# Changing a minibinder against an Ekhidna response regulator

The target is a response regulator receiver domain-containing protein from Ekhidna.

Target sequence: MKKRIVLIDDDKQTNFLNKLTIERSNVVDEVVIFSSPLEALDYLNKRPDEEKGSLILLDINMPVMDGWEFLRLYATKNQNKAVDKVVMLTSSIDPRDQKLAEENVLVSDLKFKPLSLRMINEIVKLLLK

Starting binder: MSKEKIEKLLRDNEAKARAFAEIIKELIDEGSPEEEIDKAVDEFDEATESFEKQLKELIKENQ

Computed backbone of the complex, before any changes:
């Protein structure tokens, strides 16, 4: 089974650093990166079934469409896609985000960005469930 | 205030991450040996793990 991370973050420097860390970890077969949440949504909605079951790393703080709005739209067309695992990424300690992450059944975890090797190794284990 | 310490830690880490990104990108663009690039990425990862530990401790103290 191909292990895939889908990285969604409008900040290109953050994407660059996270990609480097993910690639050095050697724990996934593919990293797909989007700096546009609309393009990410189109990709996820059009995936063939064999490409489903990805680890989605989703930035909360994106302009125009934040991560919570993205997740809401993702859910409307991916309700039977419980095989994907979603980890929210944040750069703030906003308690509303922590509460929303705990309450949303689609969200497996909330992590601070950028990601360390230790953190990547930890969250990739979600794909083994 | 503990919240001010946490917010400063977050801002300081964001600044460090930007500096590391610039350093690593420059090493790659210059065609530096893979060993030098790997060392810079290791330093970034160590800084990120240190940040995570410090953040956890500050959040605990605020509870």
């Amino acid at each position: 089974m191909k292990k895939r991370i889908v990285l969604i973050d409008d900040d290109k420097q953050t994407n660059f650093l996270n990609k480097l860390t993910i690639e050095r970890s050697n724990v996934v077969d593919e990293v797909v990166i989007f700096s546009s949440p609309l393009e990410a949504l189109d990709y996820l909605n059009k995936r063939p079934d064999e490409e489903k079951g990805s680890l989605i790393l989703l930035d909360i703080n994106m302009p125009v469409m934040d991560g919570w709005e993205f997740l809401r739209l993702y859910a409307t067309k991916n309700q039977n896609k419980a095989v994907d695992k979603v980890v929210m990424l944040t750069s703030s300690i906003d308690p509303r985000d922590q509460k929303l992450a705990e309450e949303n059944v689609l969200v497996s975890d909330l992590k601070f960005k950028p990601l360390s090797l230790r953190m990547i190794n930890e969250i990739v284990k979600l794909l083994l469930k | 205030m503990s919240k001010e310490k946490i917010e400063k830690l977050l801002r300081d880490n964001e600044a460090k991450a930007r500096a590391f990104a610039e350093i690593i990108k420059e090493l790659i663009d210059e065609g530096s040996p893979e060993e030098e690039i790997d060392k810079a990425v290791d330093e970034f990862d160590e800084a990120t793990e240190s940040f995570e530990k410090q953040l956890k401790e500050l959040i605990k103290e605020n509870q």

Every structure and outcome here is a computational prediction, and none has been confirmed by experiment.

## Step 1: D42R/E52N

On the binder's second helix, D42 forms a salt bridge with target R24, while E52 hydrogen-bonds to target S116, pairs with R118 and touches M119. What happens when D42R/E52N removes both acids?

Result: Predicted affinity holds about level, and the starting design remains the parent for the next step. R42 finds no lasting partner, and N52 only grazes target S116 and M119. Binder E49 now engages target S116 and R118, which may offset the losses.

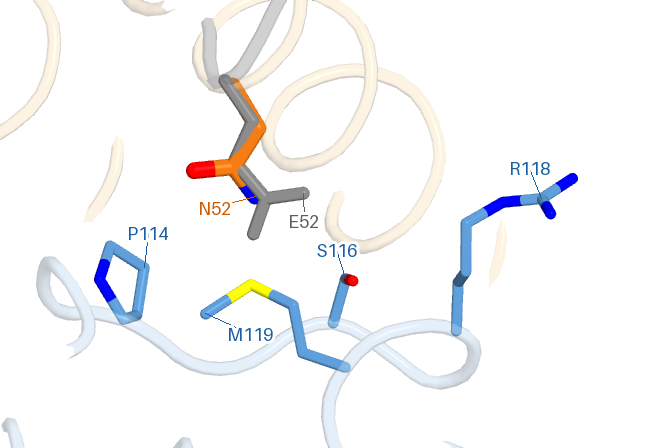
E52N near target P114, S116, R118 and M119, with the old side chain gray, the new one orange and target residues blue. In every panel, a dashed line is a polar contact in that particular model; the text counts only contacts that most of the models share.

## Step 2: E22T/T48F

Binder E22, on the first helix, brushes target Q13, and T48, on the second, rests against target P114 and S116. How does E22T/T48F fare?

Result: Predicted affinity falls sharply, so the parent stays. Yet T22 hydrogen-bonds to target Q13, and F48 adds target L115 and M119 to the old contacts. These gains do not explain the fall, though the ring may be too bulky for the site.

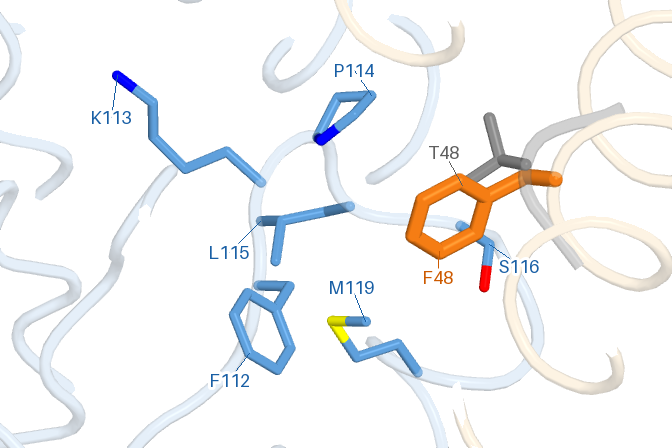
T48F beside target P114, L115, S116 and M119.

## Step 3: F44L/D45E

In the second helix, binder F44 lies against target L17 and P114. Its neighbor D45 touches target S116 and L117 and hydrogen-bonds to the L117 backbone. What follows from F44L/D45E?

Result: This is a poorer predicted binder and is set aside. E45 preserves the aspartate's contacts, while L44 keeps target L17 but loses P114. Removing the aromatic ring is the likelier cause, though the changes are not tested separately.

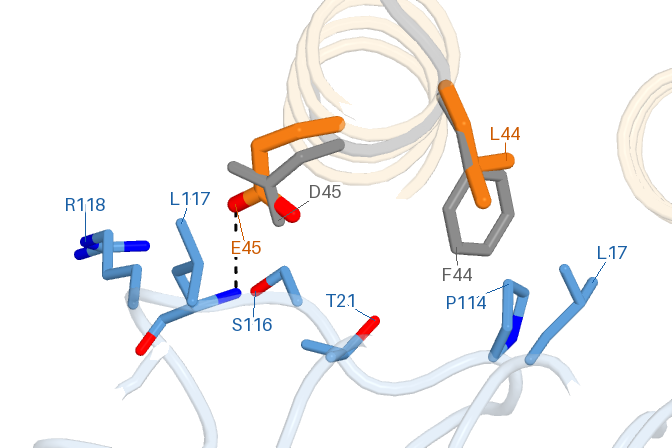
F44L/D45E with target L17, P114, S116 and L117.

## Step 4: K25V/F44V

Binder K25, on the first helix, leans on target F16, and F44 spans target L17 and P114. What if K25V/F44V puts valine at both?

Result: The predicted effect is strongly negative, and neither change is kept. V25 still meets target F16, and V44 reaches only target L17. A short, branched side chain probably fills the ring's space poorly, although K25V may contribute.

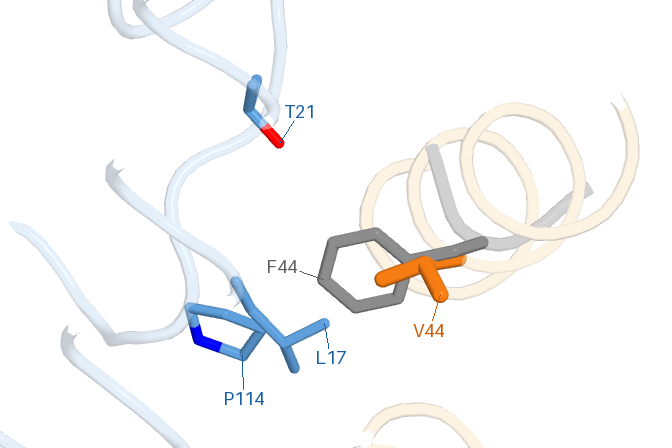
F44V near target L17, T21 and P114.

## Step 5: F44Y

F44Y adds a hydroxyl to the binder ring that touches target L17 and P114. What does that do on its own?

Result: Predicted affinity rises, and this design becomes the parent. Y44 keeps target L17, while binder F51 takes over the contact with P114. Binder K3 reaches target I93, and binder D45 trades its backbone hydrogen bond for a salt bridge with target R24. The gain may come from this resettling, since no hydrogen bond from the hydroxyl to the target appears.

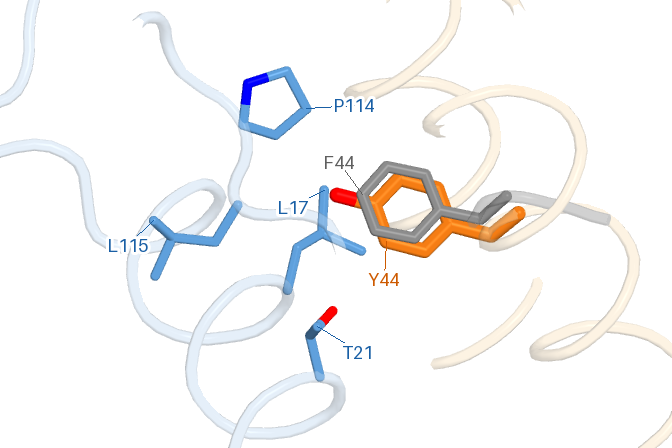
F44Y among target L17, T21, P114 and L115.

## Step 6: E22S/E49M

Binder E22 only skims target Q13, and E49, on the second helix, is just within reach of target S116, L117 and R118. How does the design respond to E22S/E49M?

Result: Predicted affinity falls, leaving the parent in place. Neither new residue holds a contact with the target. Such faint lost contacts explain little, but an acid near target R118 may offer a useful attraction.

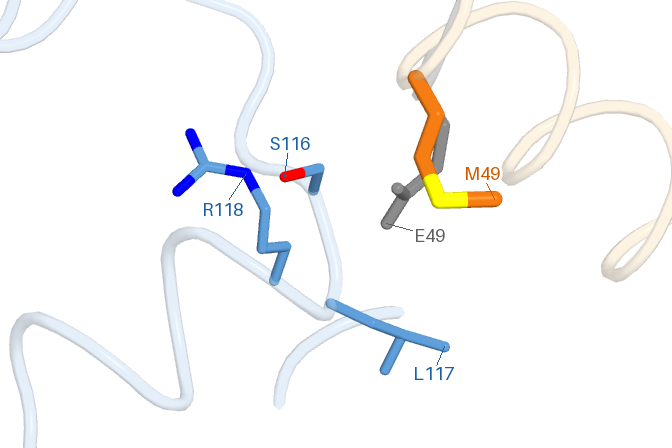
E49M beside target S116, L117 and R118.

## Step 7: K3V

Near the start of the first helix, binder K3 lies against target I93. Does K3V, shorter and uncharged, make a difference?

Result: The predicted effect is neutral, and the parent keeps its lysine. V3 scarcely reaches target I93, suggesting that this peripheral contact contributes little.

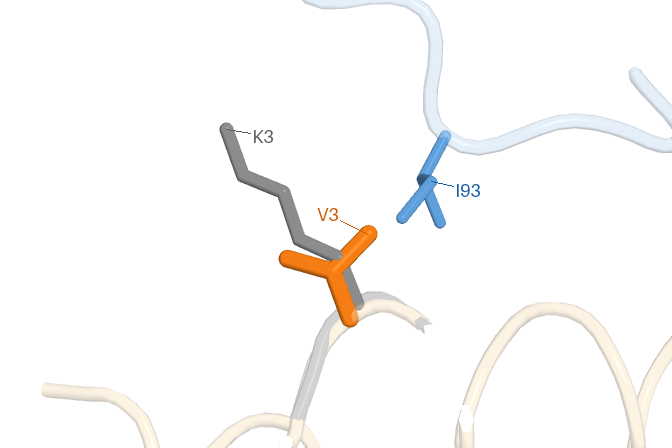
K3V next to target I93.

## Step 8: Y44W/D45P

Binder Y44 touches target L17, while D45 pairs with target R24 and rests on L117. What comes of Y44W/D45P?

Result: The design is a far poorer predicted binder and is dropped. W44 meets target L17 and P114, but P45 only grazes target T21. The binder's first helix gains contacts with target D11, K113 and P114, while its A21 and I24 lose target L17 and L20, respectively. Proline removes the salt bridge and may distort the helix, so tryptophan's larger ring cannot be judged separately.

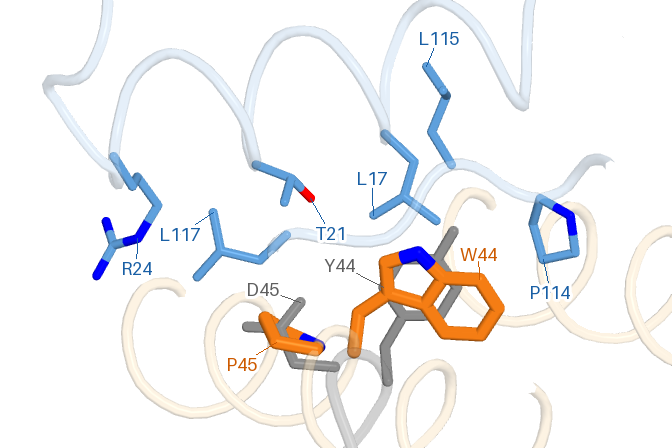
Y44W/D45P with target L17, T21, R24, P114 and L117.

## Step 9: K3L/Y44D

Binder K3 contacts target I93, and Y44 contacts target L17. Where does K3L/Y44D take the design?

Result: Predicted affinity falls steeply, and the parent stands. The binder can no longer be placed reliably on the target, so its contacts cannot be read. A plausible cause is the small, charged aspartate replacing a ring against a hydrophobic surface.

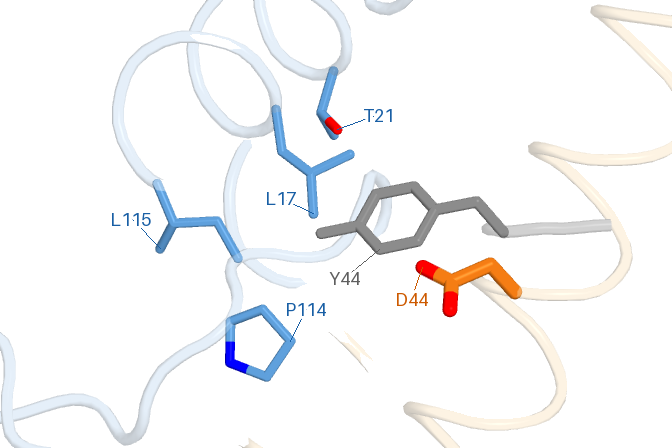
Y44D with target L17, T21, P114 and L115.

## Step 10: L10M/Q54R

On the binder's first helix, L10 touches target S92, while Q54, on the second, has no regular partner on the target. What is the effect of L10M/Q54R?

Result: Predicted affinity is essentially unchanged, and the pair is not adopted. M10 spreads across target S91, S92 and F112, and R54 stays unengaged. The flexible methionine seems to touch more surface without fitting it any better.

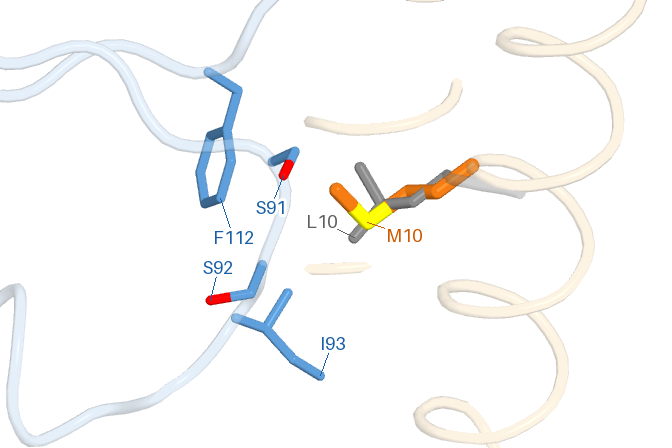
L10M near target S91, S92, I93 and F112.

## Step 11: A17S/D45E

Binder A17, on the first helix, brushes target L17, and D45 bridges to target R24 while touching L117. How does A17S/D45E compare with the parent?

Result: The predicted effect is positive, and both changes enter the parent. S17 lightly touches target L17 and P114, and E45 retains the aspartate's partners. The contacts hardly explain the gain. Glutamate may reach target R24 more comfortably, but either change could be responsible.

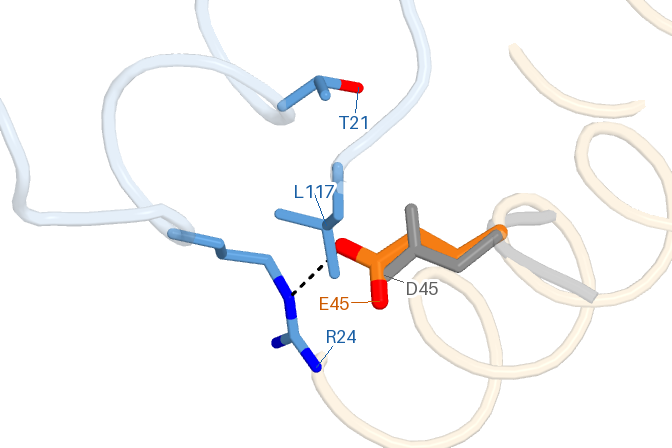
D45E beside target T21, R24 and L117.

## Step 12: E45D/E52L

Binder E45 pairs with target R24 and touches L117, while E52 bonds to target S116 and R118. What happens when E45D/E52L shortens one acid and makes the other hydrophobic?

Result: Predicted affinity hardly moves, so the parent is retained. D45 exchanges target R24 for a hydrogen bond to the L117 backbone, and L52 settles against target M119. Binder E49 picks up the hydrogen bond to target S116, while binder K3 and L10 lose contacts. As in step 1, neighbors may be compensating for the missing E52.

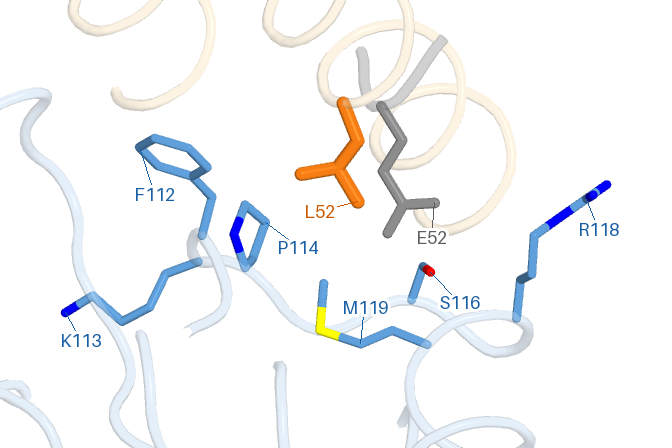
E52L among target F112, S116, R118 and M119.

## Step 13: E7Q/N13F

In the binder's first helix, E7 lies against target I93, and N13 just reaches target P114. Which way does E7Q/N13F go?

Result: It gives a poorer predicted binder and is discarded. F13 rests on target P114, but Q7 nearly loses target I93, and binder I59 leaves target F112. The added ring may shift the helices at a cost that new contacts, including binder L10 with target F112, do not repay.

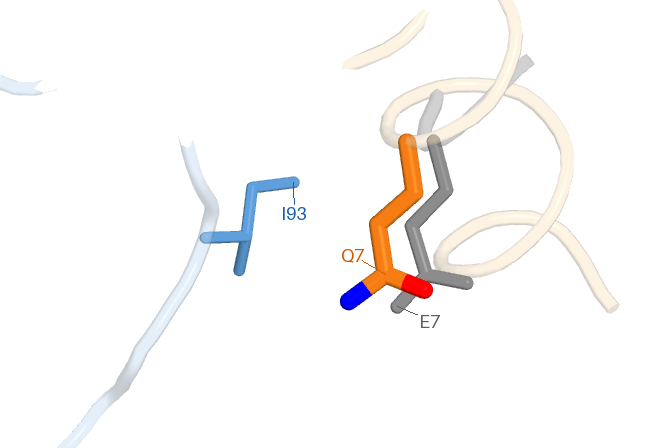
E7Q next to target I93.

## Step 14: R18H/A21V

Midway along the first helix, binder R18 hydrogen-bonds to target Q13, and A21 sits against target Q13, F16 and L17. What does R18H/A21V bring?

Result: A large fall in predicted affinity leaves the parent as it is. Both new residues keep the old partners, but binder I28 loses target F16. Valine may wedge the helix away where alanine fits closely, though losing arginine's charge and reach could also matter.

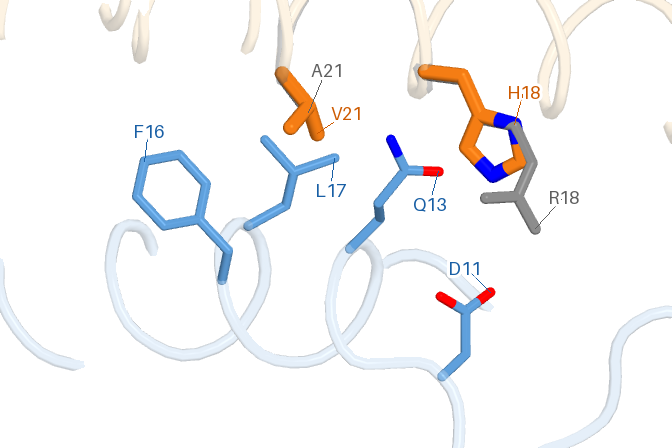
R18H/A21V with target D11, Q13, F16 and L17.

## Step 15: K25Q/E52H

Binder K25 touches target F16, and E52 has a hydrogen bond to target S116 and a salt bridge to R118. What does K25Q/E52H do?

Result: This is a better predicted binder and becomes the parent. Q25 stays on target F16, while H52 lies against target F112 and M119 and hydrogen-bonds to the P114 backbone. Binder L10 gains target F112, and binder E49 bonds to the backbone of target R118. Histidine may suit this site by combining a flat ring with a hydrogen-bond donor, unlike asparagine or leucine, though K25Q may share the credit.

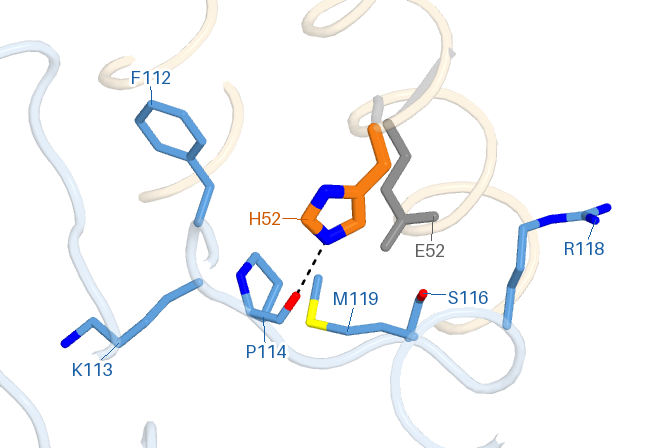
E52H among target F112, P114, S116, R118 and M119.

## Step 16: Y44I

Binder Y44 rests on target L17. What happens when Y44I replaces the ring with a branched hydrophobic side chain?

Result: The predicted effect is large and negative, and tyrosine stays. I44 makes no sustained contact with the target. Binder L10 loses target F112, binder D38 and E49 lose bonds to target R24 and R118, and binder E14 approaches the like-charged target D11. This lone change suggests that the ring helps seat the whole interface.

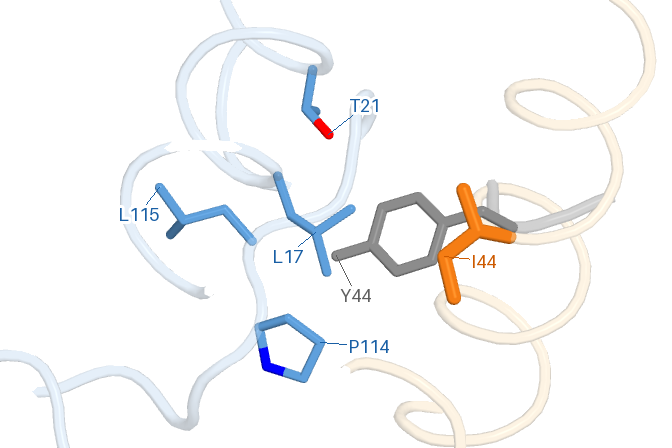
Y44I near target L17, T21, P114 and L115.

## What this target wants from a binder

The best design comes from step 15. It carries A17S/K25Q/F44Y/D45E/E52H and is a far better predicted binder than the start, with a confidently modelled interface.

Final binder: MSKEKIEKLLRDNEAKSRAFAEIIQELIDEGSPEEEIDKAVDEYEEATESFHKQLKELIKENQ

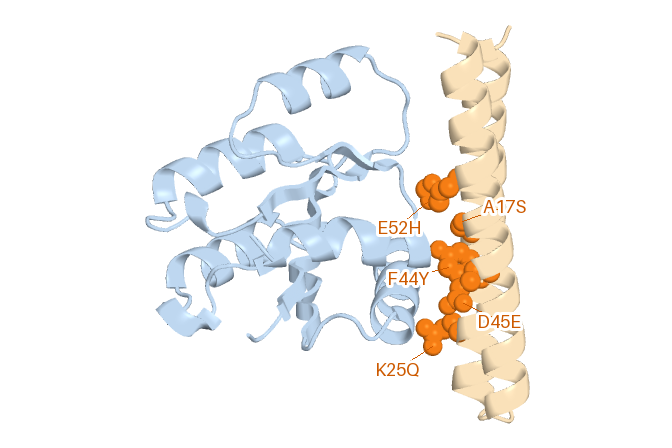
The final complex, with the target pale blue, the binder pale orange and side chains that differ from the start as orange spheres.

The predictions most clearly favor an aromatic ring at binder position 44, against target L17, with tyrosine ahead of phenylalanine. Along the same helix, they favor acids facing the target's arginines: E45 joins D38 and D42 at target R24, and E49 meets target R118. Not every salt bridge appears essential. At binder position 52, several side chains are tolerated, and the best design uses histidine to reach target F112, M119 and the P114 backbone.

On the binder's first helix, the favored design keeps R18 by target D11 and Q13, a small A21 against target Q13 and L17, and hydrophobic I24 and I28 over target F16. Binder L10, L55 and I59 supply hydrophobic contacts to target F112.

The predictions disfavor aliphatic or acidic residues at binder position 44. With less certainty, because the changes come in pairs, they also argue against proline at 45, extra bulk at 13, 21 or 48, and removing the acid at 49. Added contacts alone do not reliably raise predicted affinity.